How can a small helical protein cover a surface where oily side chains lie right beside charged and polar ones? That is the problem posed by this helix-turn-helix transcriptional regulator from Sutterellaceae. Its site mixes leucine, valine and proline with arginine, histidine and exposed loop backbone, and polar groups are costly to bury without partners.

Target sequence: MLTQVQLTHPLEMLKQRADRIIEVRFKEKNLKLTDIAQELGVSVRYLSEAYKHAGTTALKALMQHRLQRANVMLREGHCRGMSIKEISSMTGFACLSHFSRAFKEEYGLTPTEARTEEILV

Starting binder, 65 residues: NREEERERLLRLLEELLRNIRDFIRFMAEHAREYGPMSPRFLEVQAEEFREQFEAIRRELEKVEQ

Computed backbone of the complex, before any changes:
């Protein structure tokens, strides 16, 4: 059994804190990197370095979080009465066509296809 | 065993010191180009370093028993 202490590099720690802000604020259609950096008390450049250290960008992280939350809503029975447009809006996308394209790029399915995916017994 | 575990923990302590050095460099660059990082951000990072040090110290105490 490994009982290892694990260390987190400062740039990775900054990214983790920024990711938590995304988790709370992703629904805000106008959320910008400057807002995240301001909440953290750092420059946008330092915030960008944190995501670059992880091989990604803050904008990509925000997009992926929004898509993940939308995917969950599309598959939940309680959300079946909501339109694709409503789900896109509730997860922070300002434009339905951008949502649909980004969703398909991420999951390989359109939002409509993801919603109708079912296993018949 | 105990000697391997002690050496591993000392290597983690060295890594922690390198991470602190890296952060000091980031602070200096930030101060030159954008002004100092916020005091609150600095306090949070310092507390994270302290917690990591305490975790290593606790494991070293177990090995030194």

The binder meets the target with two helices and their connecting loop. Each variant is made from, and compared with, the best design so far, called the reference. All structures and outcomes here are computational predictions, with no affinity measured.

## Variant 1

What happens when the binder takes L12G, D22S, Q52K and A55L together? The calculation strongly disfavors the set. Originally, L12, Q52 and A55 cover the target's V5/L7 patch, and D22 hydrogen-bonds to target H9. The variant cannot be placed reliably. Glycine removes a hydrophobic side chain and tends to loosen helices, but any of these mutations could contribute.

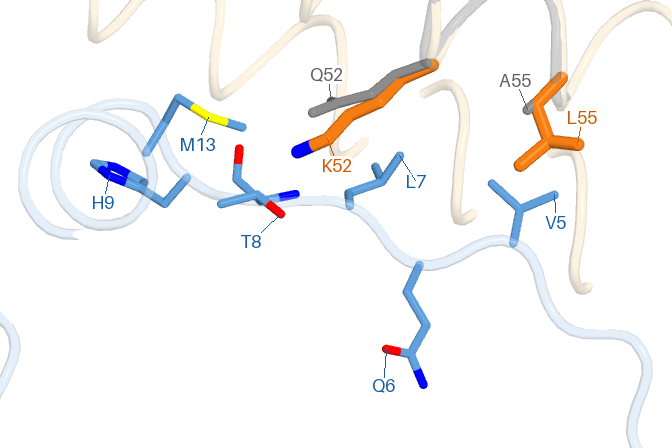
Q52K and A55L, overlaid on the reference pose near target V5, L7 and M13, with old side chains gray, new ones orange and target residues blue. These views use one predicted model apiece and draw its polar contacts as dashes; some don't hold up in repeat predictions, and the text doesn't count them.

## Variant 2

How does helix 1 respond to D22Y, F23V, F26M and H30Y? The combination is predicted to be deleterious. Y22 spreads over target H9, P10 and L11, and V23 still meets P10, but the tyrosines lose their predecessors' hydrogen bonds to target H9 and S43. M26 keeps target Y46 while releasing H9 and L11. The new packing may not repay these losses.

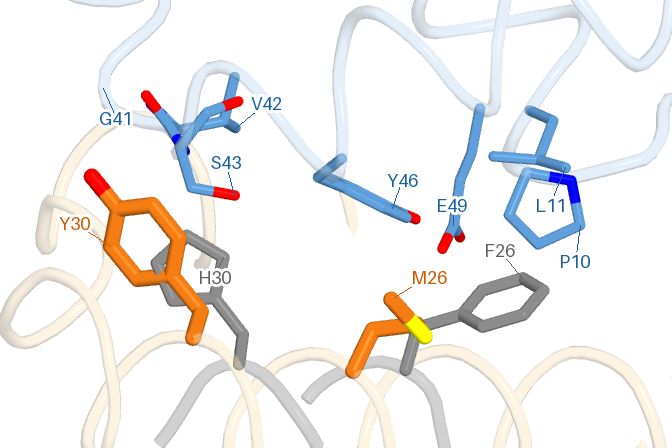
H30Y and F26M beside target L11, S43 and Y46.

## Variant 3

Does N19S alone make a difference? It is predicted to be severely damaging. N19 rests against target H9 and P10, whereas the serine variant has no dependable binding mode. Serine may be too short to fill that space.

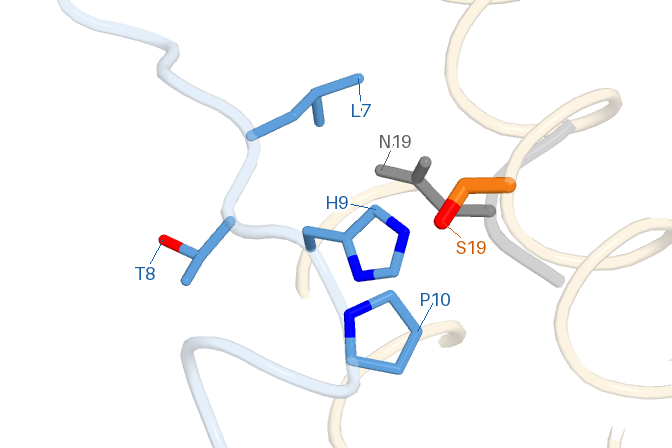
N19S near target H9 and P10.

## Variant 4

What about F23M, Y34N, S38M and I56Q? This variant is disfavored by the calculation. The binder shifts, with M23 extending from target P10 along to L7, N34 leaving target S43 and R45 to hydrogen-bond with Y46, and Q56 reaching target L2. Binder position 38 loses its backbone hydrogen bond to target G41, which may have helped hold the loop in register.

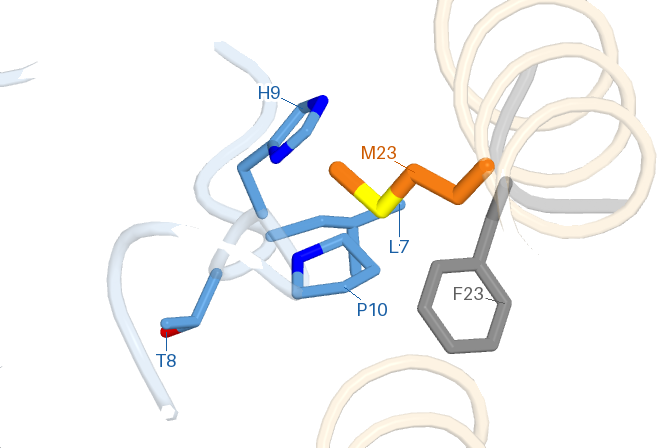
F23M beside target L7 through P10, with the old binder overlaid on the new pose.

## Variant 5

How does F41H fare in helix 2? It is predicted to be beneficial and becomes the reference. Phenylalanine lay among target L14, R17, V42 and Y46. Histidine keeps the V42 contact and hydrogen-bonds to R17, suggesting that this partly polar spot suits a compact ring able to accept a hydrogen bond. Elsewhere, binder R8, F26 and V44 gain contacts with target L2, P10 and M13, respectively.

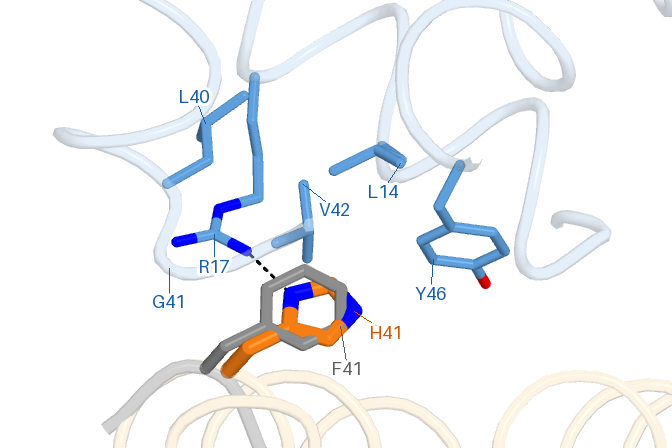
F41H among target L14, R17, V42 and Y46.

## Variant 6

What follows from L16M, Y34W, H41Y and F49M? The prediction is strongly deleterious. Y41 regains packing against target L14 and Y46 but gives up the hydrogen bond to R17. M16 engages target L7 more fully, W34 retains its predecessor's partners, and M49 moves from target P10 to M13. Losing the histidine is a plausible cause, though it is not isolated here.

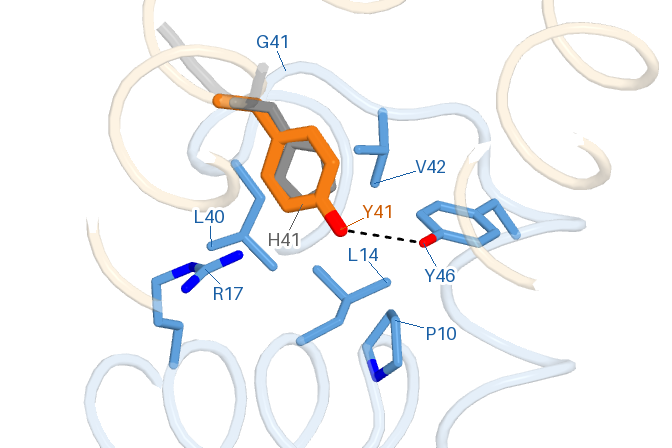
H41Y with target L14, R17, V42 and Y46.

## Variant 7

Does E59A, late in helix 2, matter? It is predicted to be neutral, so the reference stands. Glutamate only grazes target T3 and V5, and alanine just brushes V5, so there was probably little to lose.

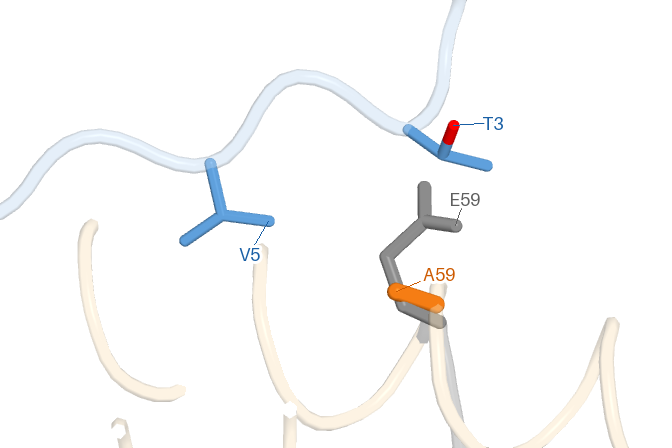
E59A near target T3 and V5.

## Variant 8

What does Q45L do? The calculation disfavors it. Leucine touches target P10 and M13, just as glutamine did, while binder F49 gains contact with target M13 and binder V44 loses it. These contacts do not clearly explain the result, but a greasier side chain is no automatic gain beside nonpolar partners.

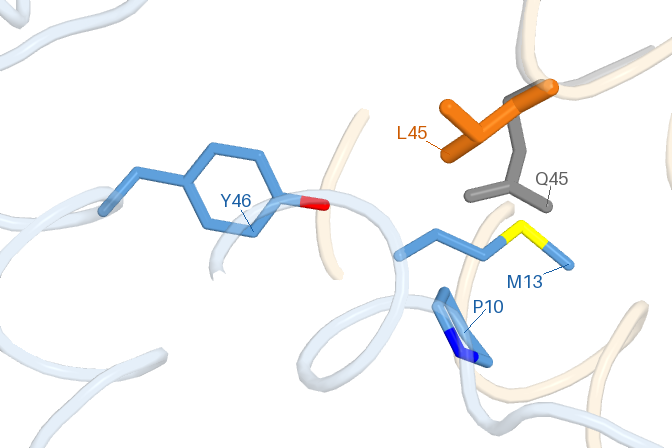
Q45L beside target P10, M13 and Y46.

## Variant 9

How do E15L, D22N, M37F and F49I fare together? They are predicted to be highly damaging. The original residues contact target L7, H9, Y46 and P10, respectively, spanning much of the site. With no trustworthy placement for the variant, the loss cannot be traced to one mutation.

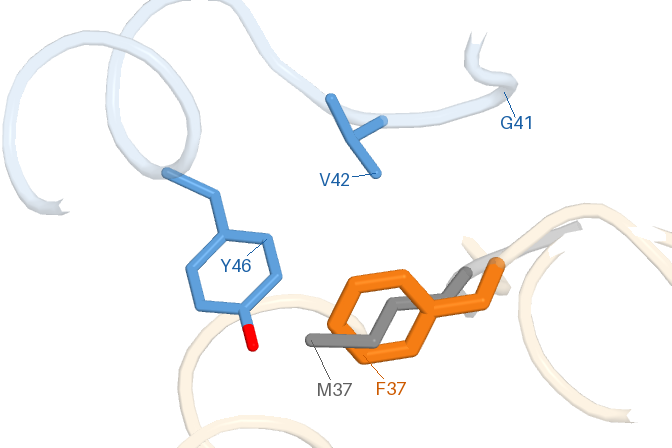
M37F near target G41, V42 and Y46.

## Variant 10

What if R8E reverses a charge early in helix 1? The reversal is predicted to be tolerated, but is not carried forward. Arginine lay against target L2, while glutamate skims target T3. Binder L9 picks up T3, and binder E33 loses its salt bridge to target R45, with little net effect.

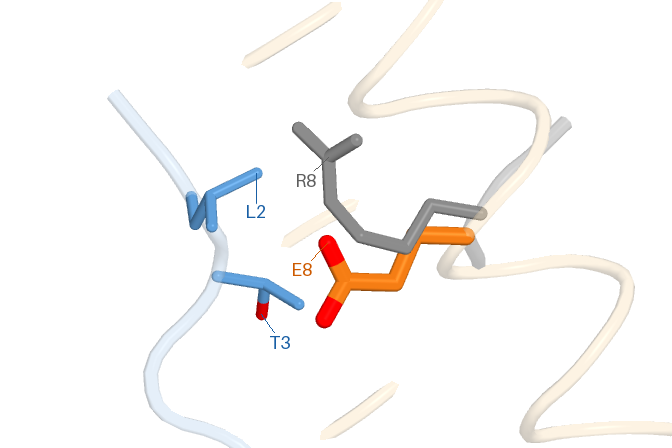
R8E beside target L2 and T3.

## Variant 11

Where do M37I, R40K, E48W and Q52H lead? The set is heavily disfavored by the calculation. In the reference, M37, E48 and Q52 lie against target Y46, M13 and L7, respectively. The variant's position is too uncertain to assign contacts, so crowding by tryptophan is only a possibility.

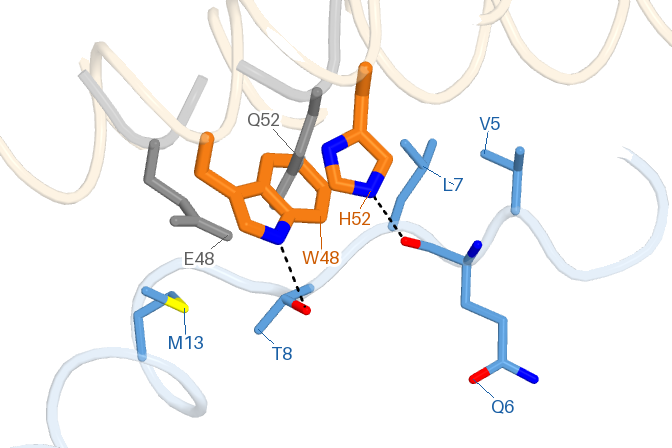
E48W and Q52H near target L7 and M13.

## Variant 12

And R40K by itself? The prediction is neutral, leaving the reference unchanged. Binder R40 sits near the similarly charged target R17, and lysine finds no lasting partner. Any relief of repulsion seems unimportant, and the previous variant's loss probably involves its other mutations.

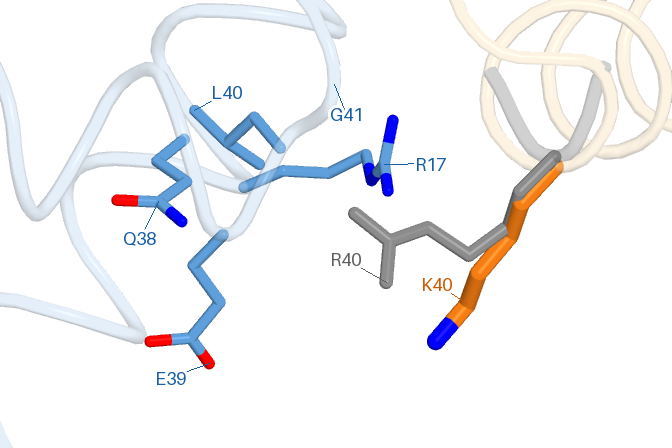
R40K near target R17 and G41.

## Variant 13

What comes of E15L, M37N, R40K and Q52L? This combination is predicted to be very deleterious. E15 and Q52 had flanked target L7, with M37 against target Y46, but now no convincing complex emerges. Each set that replaces M37 has fared this way, which suggests a role for methionine without proving one.

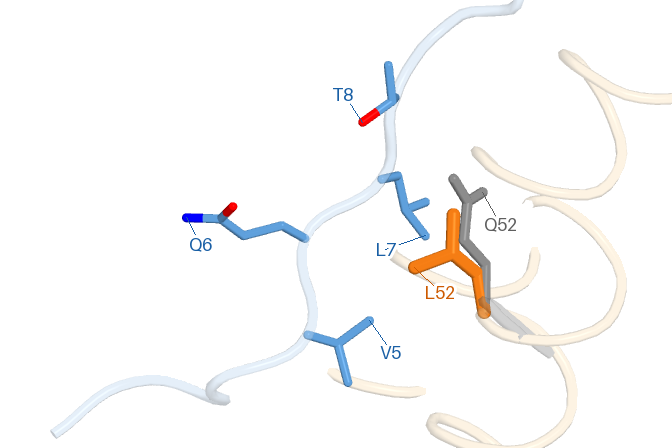
Q52L overlaid on the reference pose beside target V5 and L7.

## Variant 14

Does L12M change the picture? It is predicted to be tolerated, without displacing the reference. Methionine covers target V5 and L7 as leucine does, so either hydrophobic shape appears to serve.

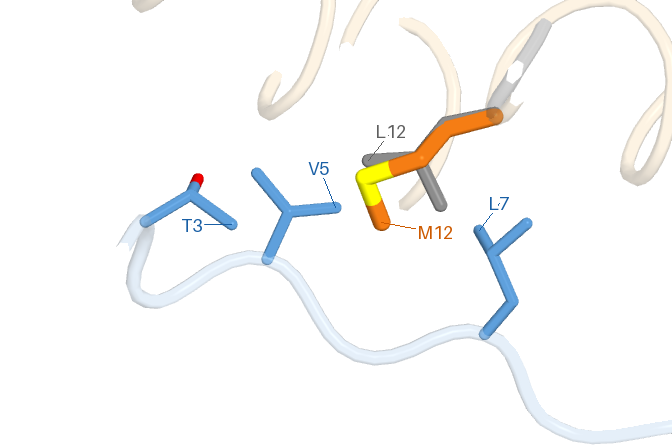
L12M with target V5 and L7.

## Variant 15

How do N19H, F23Y, F26L and Q45T add up? Their predicted effect is neutral, and none is kept here. H19 preserves contact with target H9 and P10, and Y23 with P10. L26 releases those two but holds target L11 and Y46, while T45 leaves P10 and scarcely reaches target M13. The coverage that remains may be enough.

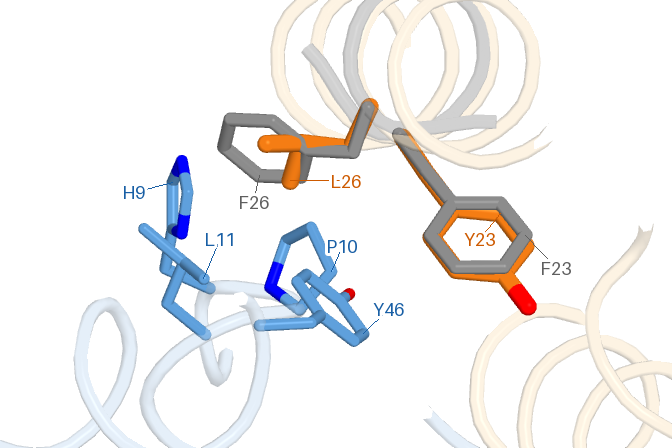
F26L and F23Y among target H9, P10, L11 and Y46.

## Variant 16

What is the effect of E15V? The calculation neither favors nor disfavors it, and the reference keeps glutamate. Both side chains lean on target L7, suggesting that this contact relies on carbon atoms more than on charge.

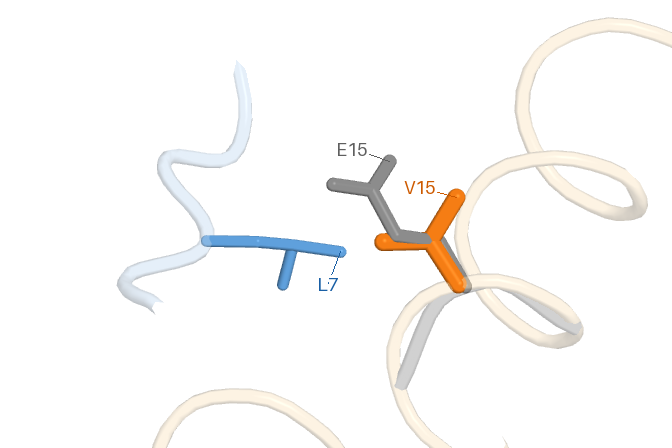
E15V next to target L7.

## Variant 17

What happens with L12N, F23Y, F26Y and E59K? The variant is predicted to be strongly damaging. Y23 stays on target P10, Y26 slips off it, and K59 reaches target V5. N12 hardly engages target V5 and L7, and binder D22 loses its hydrogen bond to target H9. Taken with the glycine and methionine variants, this suggests that position 12 needs hydrophobic bulk, although the other mutations may contribute.

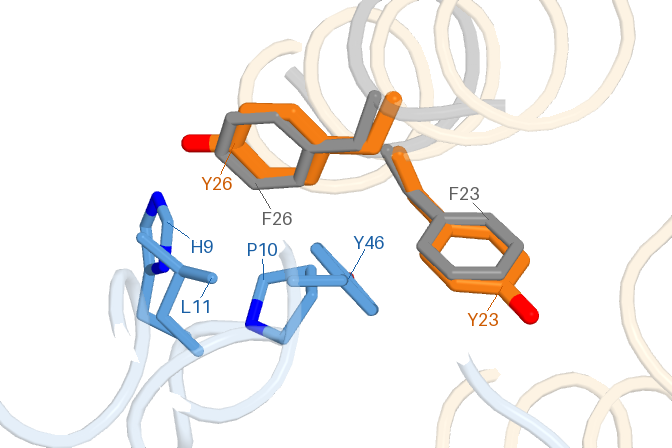
F26Y and F23Y beside target H9, P10, L11 and Y46.

## Variant 18

How does the binder take N19W, F26H, V44I and E51R? The set is predicted to be tolerated, and the reference stays. W19 extends beyond target H9 and P10 to L7 and T8, I44 retains target M13 and R17, and position 51 remains unengaged. Tryptophan's wider reach may offset the withdrawal of H26, which only brushes target Y46, and the lost bond between binder D22 and target H9.

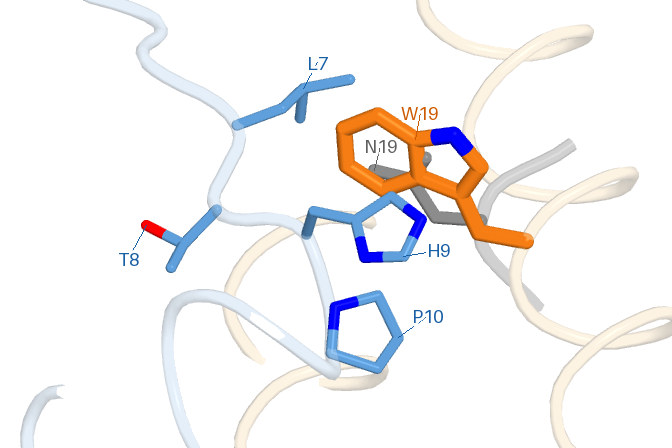
N19W alongside target L7, T8, H9 and P10.

## Variant 19

What do F26L, Y34S, P36G and E59A bring? Together they are predicted to be advantageous, and all are carried forward. L26 keeps target L11 and Y46 while leaving H9 and P10, and A59 settles against target T3. S34 gives up most of tyrosine's contact with target S43 and R45, but G36 forms a backbone hydrogen bond with S43, and binder H30 now bonds to target E49. Glycine offers flexibility and a backbone NH that proline lacks, so the loop may fit better, though no single mutation can take the credit.

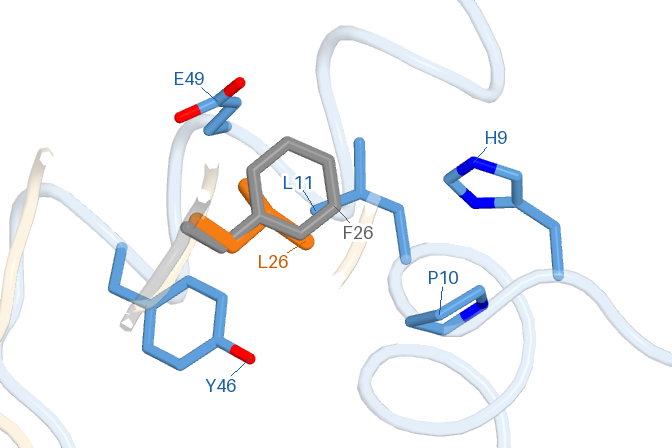
F26L among target H9, P10, L11 and Y46.

## What this target wants

Variant 19 is the best design overall. It carries F26L, Y34S, P36G, F41H and E59A, and the calculation strongly favors it over the start.

Final sequence: NREEERERLLRLLEELLRNIRDFIRLMAEHARESGGMSPRHLEVQAEEFREQFEAIRRALEKVEQ

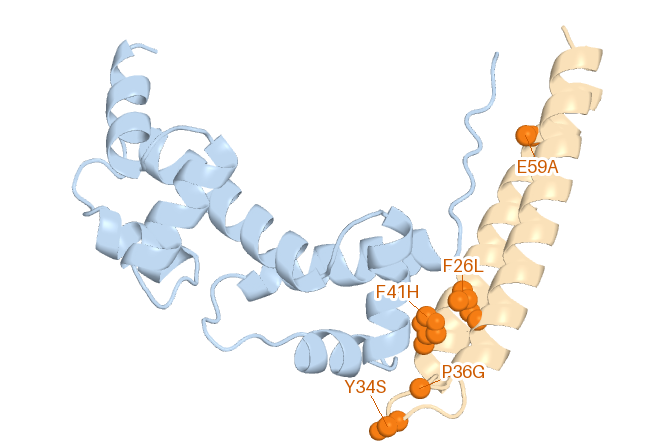
The final complex, with the target pale blue, the binder pale orange and side chains that differ from the start as orange spheres.

Along helix 1, the predictions favor leucine or methionine at binder position 12 against target V5 and L7, and something larger than serine at 19 against target H9 and P10. Binder D22 supplies a hydrogen bond to that histidine, F23 covers the proline, and leucine at 26 appears sufficient for target L11 and Y46.

In the loop, the favored design pairs the backbones of binder G36 and S38 with target S43 and G41, and rests M37 on target Y46. Nearby, binder H30 and E33 provide polar partners for target E49 and R45.

On helix 2, the clearest predicted preference is for histidine at 41, which in the final model hydrogen-bonds to target R17 and Y46. Glutamine is preferred to leucine at 45, while binder E48, F49 and Q52 cover target M13, P10 and L7. Single substitutions at binder positions 8, 15, 40 and 59 make little predicted difference.

The predictions argue against serine at 19 and leucine at 45 and, less certainly, against glycine or a polar residue at 12 and replacing M37 or H41. Overall, they favor a binder that keeps the target's nonpolar patches covered and offers hydrogen bonds to the polar groups beside them.